The target is a bacterial HigA family addiction module antidote protein.

Target sequence: MSIPNIHKREIPPTHPGEMLREDFMPDYHLPPTSLASALGVSRQTVHDLLKEKRAVTPLMALRLSRLFGNSPEFWSRAQQSRNLWESERQYFNDLDHIHPLTPQY

Starting binder sequence: PPKGFKHKVYMLIDEYMEDNDGELTEEEIEEFLEEVRQIAKDHGVKLSDELLDRFEFMLEILV

Predicted complex (target, then binder):
């Protein structure tokens, strides 16, 4: 007998590119070309980031931290959480074969 | 002009990340939600339940 799922654990963590596109850039009226200039990266790099095709690397986390004032860890953890969520869904069948070492009573 | 509402909430989450050295308690989560409501009031923003739930979820993921 299955137990209904009553938690929000199926909601994907927000991608850092979505945060930039929807939350940070509008607050500063910052278009993508100005973001690229401010970060010191190419316009293509910004495009890929905002389309969620490029991950936030440690260097990008540092650049974003300098520009927006939050910690580099904020950006890195956001990306890691999204990556873990995506990987769990993509590789569920592979992972389901791995069993914990801790004995059950 | 002052920083926007959502950016200020994300800065608040970042403070919790830096200050917390363990799992969040229910008390800490309620304190966070009250601070978000105050930020919204200060910015003239009406919070939906859905937006507040999203910020709570982000706090729980990042902290």

Every structure and every change in binding described here comes from computation, and none has been checked by experiment.

## Step 1: M17→F/L62→F

In the binder's first helix, M17 rests against target E73, F74 and R77. In its third helix, L62 touches target F74, R77 and A78, and its backbone hydrogen-bonds to R77. What happens if both become phenylalanine?

Prediction: The pair is predicted to impair binding, so the starting design remains the running best. The variant cannot be placed reliably on the target. Two rigid rings may crowd the surface around target F74, but neither replacement can be blamed individually.

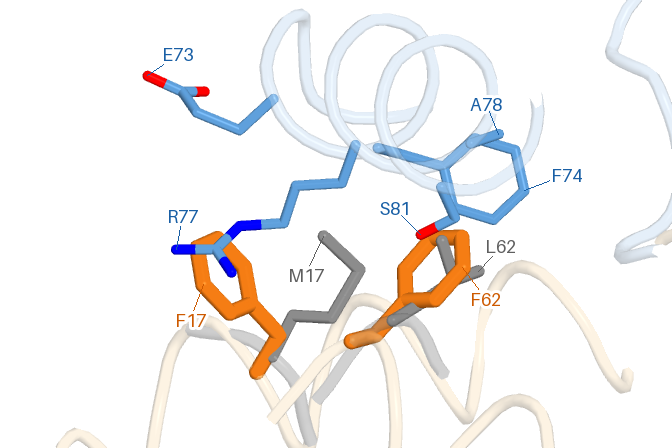
M17→F/L62→F beside target E73, F74, R77 and A78, with old side chains in gray, new ones in orange and target residues in blue. Here and below, any dashes link polar atoms that lie close in one sampled model; only those that persist from model to model count as bonds in the text.

## Step 2: F57→H

Binder F57, in the third helix, lies against I11 in a target loop. How does a smaller, more polar ring fare there?

Prediction: Predicted binding is about the same, and F57 stays. Histidine still touches target I11, which suggests that this spot does not require a strongly hydrophobic ring.

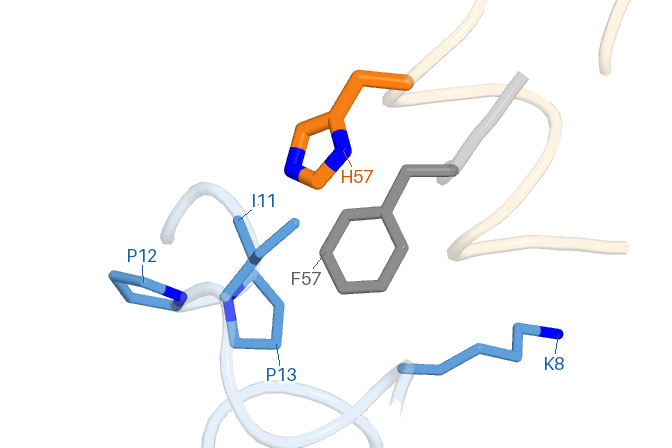
F57→H near target I11, P12 and P13.

## Step 3: K6→H

Early in the first helix, binder K6 leans on target D23 and forms a salt bridge with it. What follows from exchanging that positive charge for a mostly neutral histidine?

Prediction: The variant is predicted to bind more tightly and becomes the running best. H6 gives up the salt bridge but still touches target D23, and it now meets target D27, hydrogen-bonding to it through both side chain and backbone. Binder F5 adds a backbone hydrogen bond to D27, and binder F57 reaches target P12. The bonds around D27 probably outweigh an ion pair made by a flexible lysine.

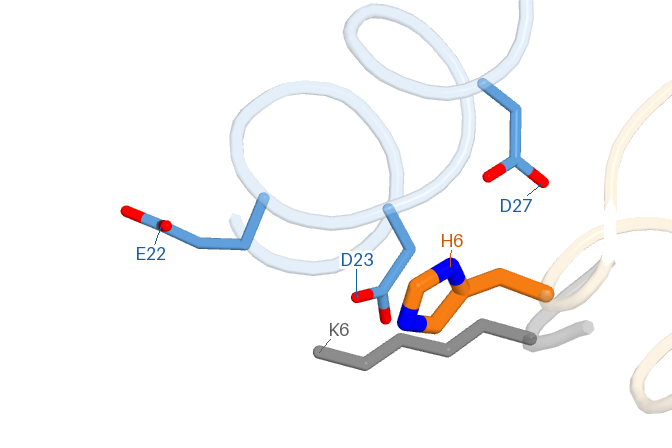
K6→H with target E22, D23 and D27.

## Step 4: L62→I

Binder L62 sits against target F74, R77 and A78. Isoleucine is the same size but branches closer to the backbone. Does the shape matter?

Prediction: The replacement is predicted to leave binding essentially unchanged, so leucine is retained. I62 keeps target F74, A78 and the backbone bond to R77, though it no longer nestles against R77. Binder I13 now touches F74, and the backbones of binder I61 and V63 bond to target S81 and R77, respectively. The helix end seems able to adjust to either hydrophobic shape.

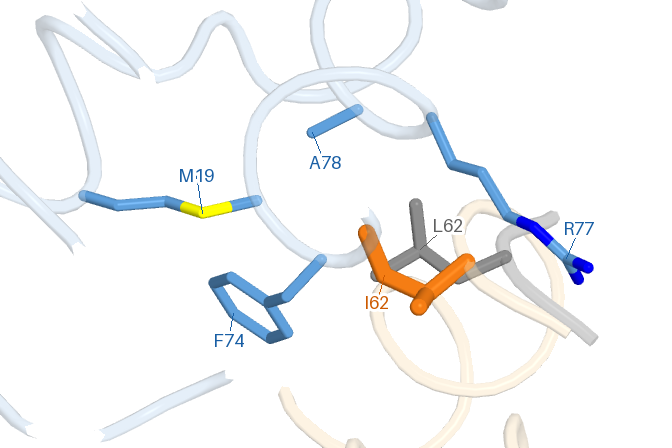
L62→I among target F74, R77 and A78.

## Step 5: F57→S

In the running best, binder F57 covers target I11 and P12. What if the ring gives way to a small, polar serine?

Prediction: There is little change in predicted binding, and the running best stands. S57 makes no lasting contact with the target. Since histidine is also tolerated, the contacts at this position probably contribute little.

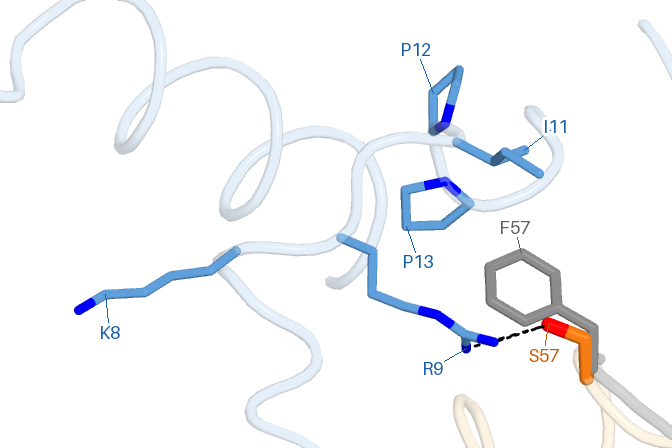
F57→S beside target I11, P12 and P13.

## Step 6: E18→Q/R54→K

Binder E18, in the first helix, only grazes target S71, while binder R54, in the third, forms a salt bridge with target D23. What comes of turning the acid into an amide and the arginine into lysine?

Prediction: Together these replacements are predicted to improve binding, and both are carried forward. Q18 hydrogen-bonds to target S71, and K54 preserves the salt bridge. Unlike glutamate, glutamine can donate a hydrogen bond as well as accept one, which may help here, although the gain can only be assigned to the pair.

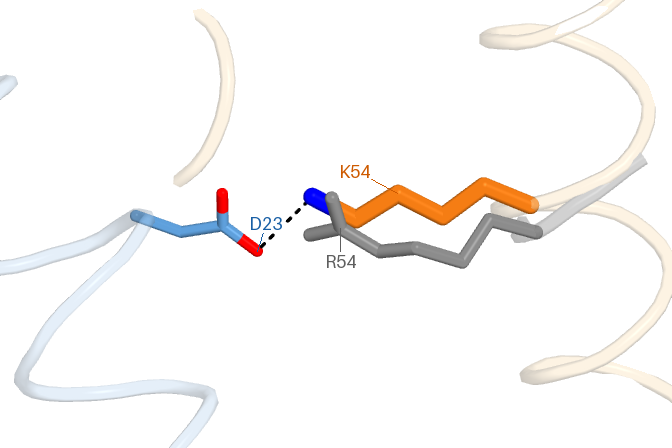
R54→K opposite target D23.

## Step 7: G4→P

Binder G4, in the loop before the first helix, brushes target D27 and Y28. What does a rigid proline do in place of flexible glycine?

Prediction: Predicted binding holds roughly level, and glycine stays. P4 settles more fully against target D27 and Y28, but added contact at this edge apparently brings no net benefit.

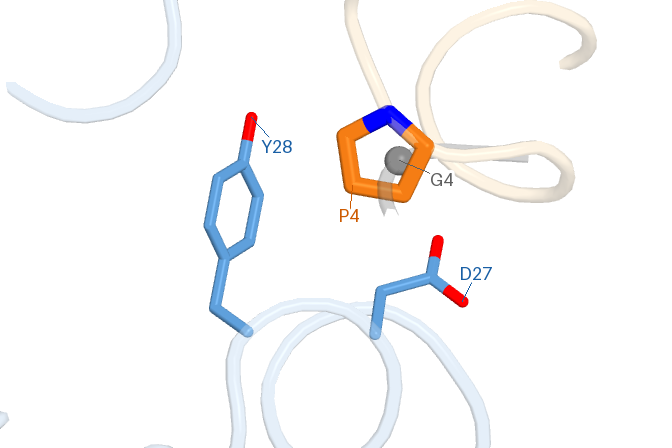
G4→P next to target D27 and Y28.

## Step 8: D14→K

Midway along the first helix, binder D14 touches target S71 and F74 and hydrogen-bonds to the backbone and side chain of S71. What is the effect of a longer residue with the opposite charge?

Prediction: The variant is predicted to bind far more weakly, and D14 is kept. No dependable bound arrangement emerges. Lysine's side chain cannot accept hydrogen bonds as a carboxylate does, and it is probably too long for the space beside target S71.

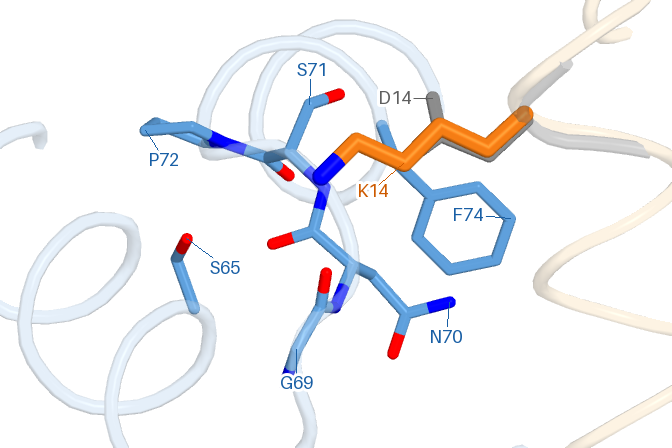
D14→K, with the variant laid onto the earlier design's pose, near target N70, S71 and F74.

## Step 9: L62→E

Binder L62 contacts target F74 and A78 as well as the positively charged R77. How does a negatively charged glutamate suit those neighbours?

Prediction: Predicted binding is much weaker, so the replacement is dropped. The modelled complex is too uncertain for its contacts to be read. A likely explanation is that placing a charge against target F74 and A78 costs more than pairing with R77 could repay.

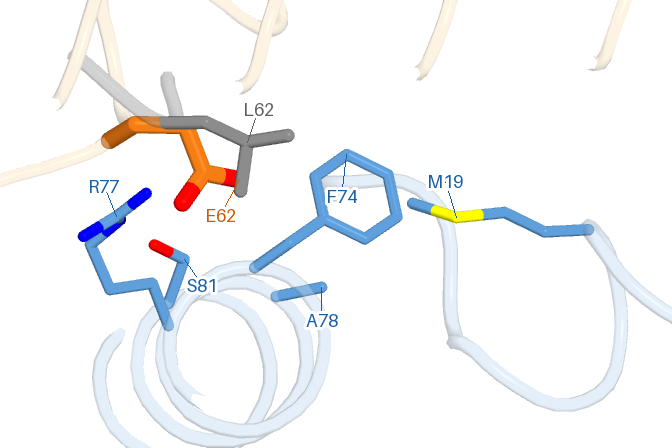
L62→E with target F74, R77 and A78.

## Step 10: H7→Y/L62→Q

Binder H7, in the first helix, fits among target F24, Y28 and F68. Its side chain hydrogen-bonds to Y28 and the backbone of F68, and its own backbone bonds to target D27. Binder L62 lies on target F74, R77 and A78. What do tyrosine at 7 and glutamine at 62 bring?

Prediction: This pair is predicted to impair binding severely, leaving the running best as it is. How the variant would sit on the target is unresolved. Tyrosine may be too large to reproduce histidine's bonds, and glutamine too polar for leucine's site; either or both could be responsible.

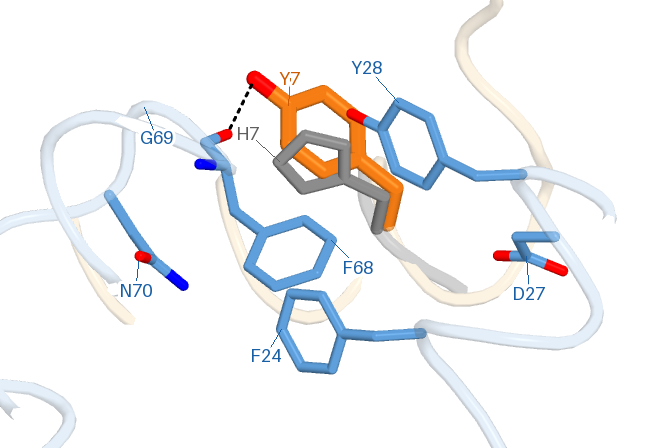
H7→Y amid target F24, D27, Y28 and F68.

## Step 11: Y10→R

From the first helix, binder Y10 presses against target M19, F24, F74 and D23, and hydrogen-bonds to D23. What happens with arginine, which could pair with that aspartate?

Prediction: Far weaker binding is predicted, and tyrosine remains. The calculation finds no trustworthy placement for this variant. The site is largely hydrophobic, so it plausibly suits an aromatic ring with a polar tip much better than a flexible, charged chain.

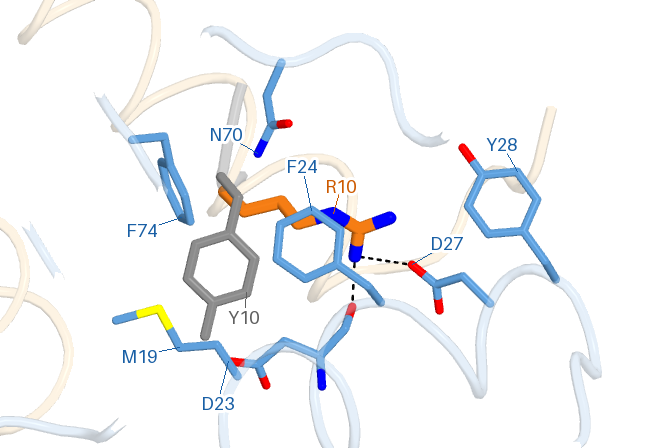
Y10→R facing target M19, D23, F24 and F74.

## Step 12: K3→P/H7→T

Binder K3, in the opening loop, touches target Y28. Binder H7 contacts target F24, Y28 and F68, with side-chain hydrogen bonds to Y28 and the F68 backbone. How does the design respond to proline at 3 and threonine at 7?

Prediction: It is predicted to bind much more weakly, and neither replacement is adopted. P3 hardly reaches target Y28. T7 touches target F24, D27 and Y28 and bonds to D27, but loses F68 and the bond to Y28. Binder H6 loses its side-chain hold on D27, and binder M11 leaves target G69. Threonine may be too short to span histidine's site, though the proline could share the blame.

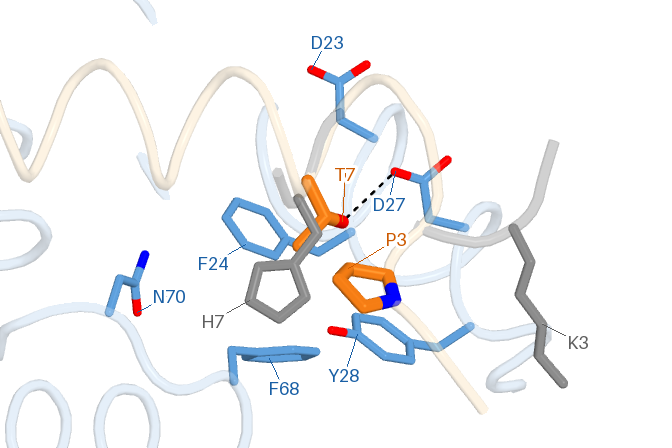
K3→P/H7→T near target F24, D27, Y28 and F68.

## Step 13: D14→E

Binder D14 hydrogen-bonds to target S71 and lies against target F74. Glutamate keeps the charge and adds one methylene group. What difference, if any, does that make?

Prediction: The replacement is predicted to impair binding greatly, so aspartate stays. E14 still bonds to the backbone and side chain of target S71, but contact with F74 disappears, as does the bond from binder Q18 to S71. With lysine also disfavored, this position appears to depend on aspartate's short reach, since the same charge alone is not enough.

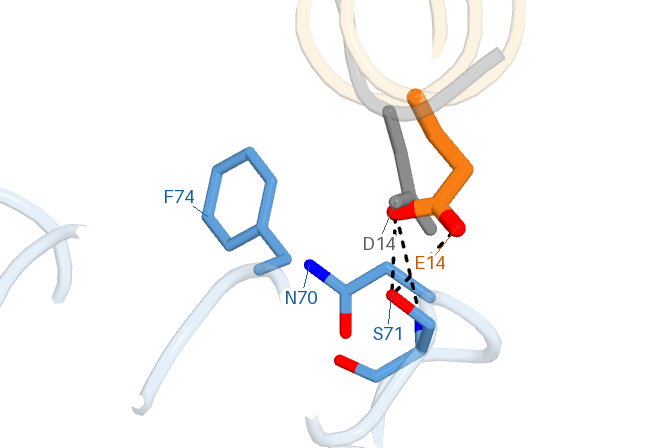
D14→E beside target N70, S71 and F74.

## Step 14: H6→Y

Binder H6 touches target D23 and D27, bonding to D27 through side chain and backbone. How does the larger ring of tyrosine compare?

Prediction: Predicted binding is weaker, and H6 is retained. Y6 still touches both aspartates and keeps the backbone bond, but the side-chain bond to D27 is gone. Elsewhere, binder G4 gains a backbone bond to D27, binder D53 forms a salt bridge with target R9, and binder F57 touches R9. Lysine and tyrosine both lack histidine's side-chain bond to D27, which suggests that it matters more than these additions.

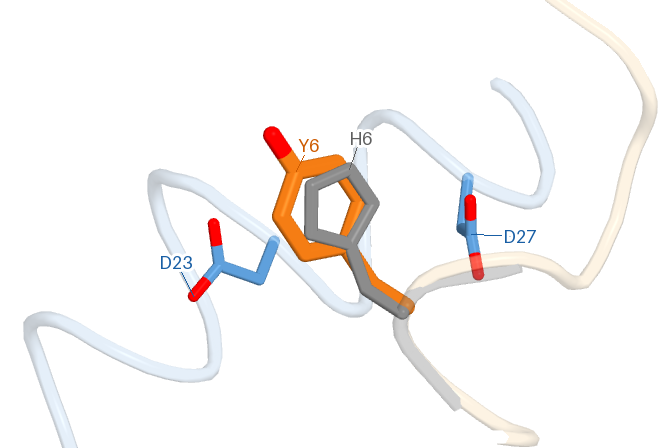
H6→Y against target D23 and D27.

## Step 15: M58→I

Binder M58, in the third helix, rests on T14 in a target loop. What results from a shorter, branched isoleucine?

Prediction: Predicted binding is stronger, and I58 joins the running best. It touches target T14 just as methionine does, while binder D14 regains a contact with target N70 seen in the starting design. A less flexible side chain may seat the helices better, but the contacts alone do not clearly explain the gain.

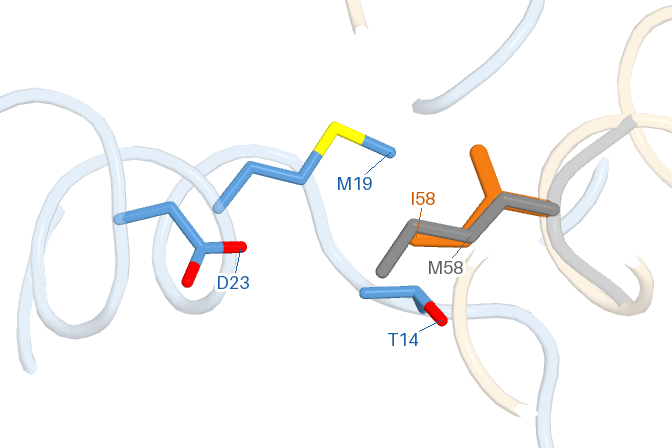
M58→I near target T14, M19 and D23.

## Step 16: Y10→Q/I61→V

Binder Y10 contacts target M19, D23, F24 and F74 and hydrogen-bonds to D23. Binder I61, in the third helix, touches target P13. What if both shrink, to glutamine and valine?

Prediction: The variant is predicted to bind far more weakly and is set aside. V61 still touches P13, and Q10 keeps all of tyrosine's partners except M19. Binder H6 and H7 gain bonds to target D23 and binder I13 meets F74, but the F5 backbone and H6 side chain of the binder release target D27. Losing the ring may shift the first helix, although a contribution from valine cannot be excluded.

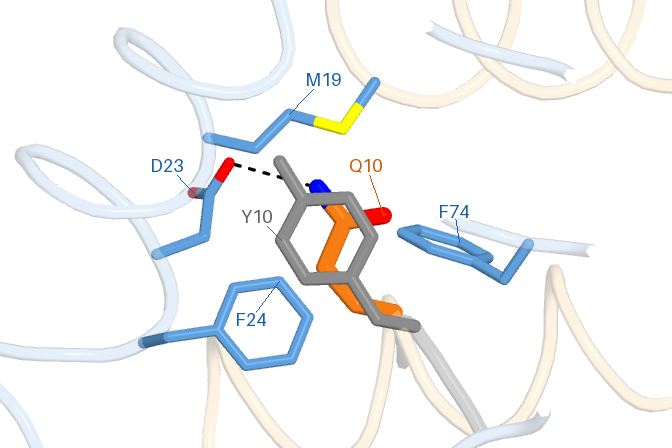
Y10→Q among target M19, D23, F24 and F74.

## Step 17: L62→I

Binder L62 still lies on target F74, R77 and A78, but the running best has acquired Q18, K54 and I58 since step 4. How does isoleucine behave in this setting?

Prediction: The variant is predicted to bind about as tightly, and leucine stays. I62 keeps all of leucine's contacts. Binder I13 touches target F74, while binder I61 reaches target T14 and makes a backbone bond to target S81. Once again, either aliphatic side chain seems to serve.

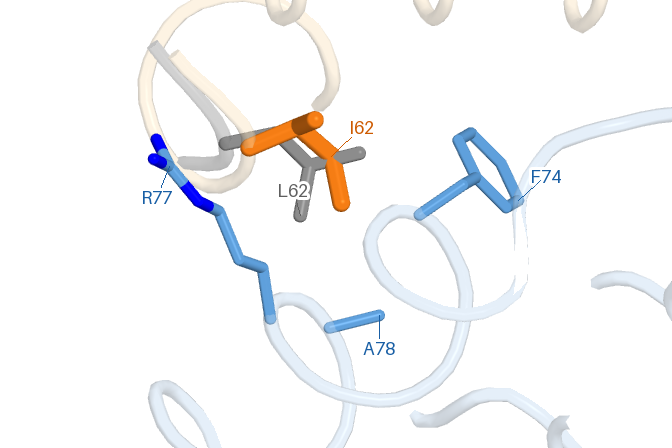
L62→I against target F74, R77 and A78.

## Step 18: M17→Y/K54→H

Binder M17 lies across target E73, F74 and R77, and binder K54 forms a salt bridge with target D23. Where do tyrosine at 17 and histidine at 54 take the design?

Prediction: The pair is predicted to impair binding sharply, so the running best is unchanged. Y17 touches target E73 and R77 but loses F74, and H54 makes a hydrogen bond to D23 in place of the salt bridge. Binder I61 gains a backbone bond to target R77. The lost hydrophobic contact and the lost charge pairing are both plausible causes, and this step cannot separate them.

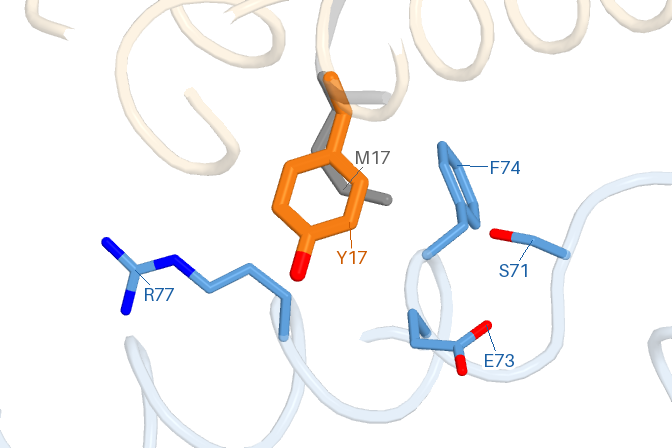
M17→Y beside target E73, F74 and R77.

## What the target wants

The overall best design is the one from step 15, carrying K6→H/E18→Q/R54→K/M58→I. It is predicted to bind far more tightly than the starting design, and its interface is modelled with confidence.

Final binder sequence: PPKGFHHKVYMLIDEYMQDNDGELTEEEIEEFLEEVRQIAKDHGVKLSDELLDKFEFILEILV

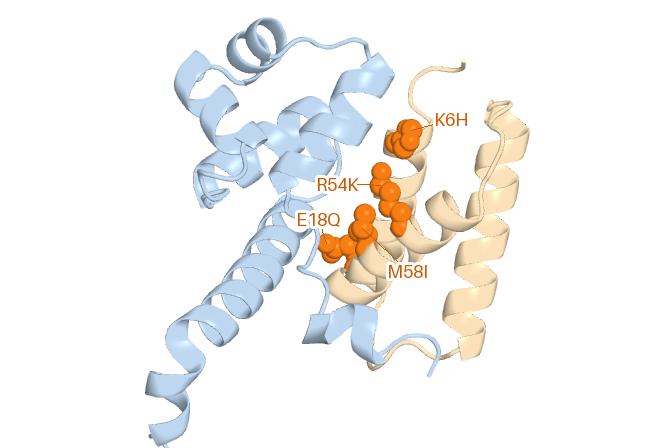
The whole final complex, with the target in pale blue, the binder in pale orange and the side chains that differ from the start as orange spheres.

The predictions favor a first helix that presents closely fitted side chains along one face. Histidine at binder position 6 bonds to target D27 and does better than lysine or tyrosine. Tyrosine at 10 covers target M19, F24 and F74 while bonding to D23, and a short aspartate at 14 holds target S71. Histidine at 7, among target F24, Y28 and F68, and methionine at 17, on target F74, also look worth keeping, though they were only replaced alongside other residues. Glutamine at 18, bonding to target S71, is favored together with lysine at 54, which pairs with target D23.

At the end of the third helix, the predictions favor aliphatic side chains: isoleucine at 58 against target T14, and leucine or isoleucine at 62 against target F74 and A78. Binder position 57 tolerates smaller, polar residues, and position 4 accepts proline. The changes to avoid, on these predictions, are a longer side chain at 14, arginine in place of the ring at 10 and a negative charge at 62, along with, less certainly, replacing histidine at 7 or putting an aromatic ring at 17.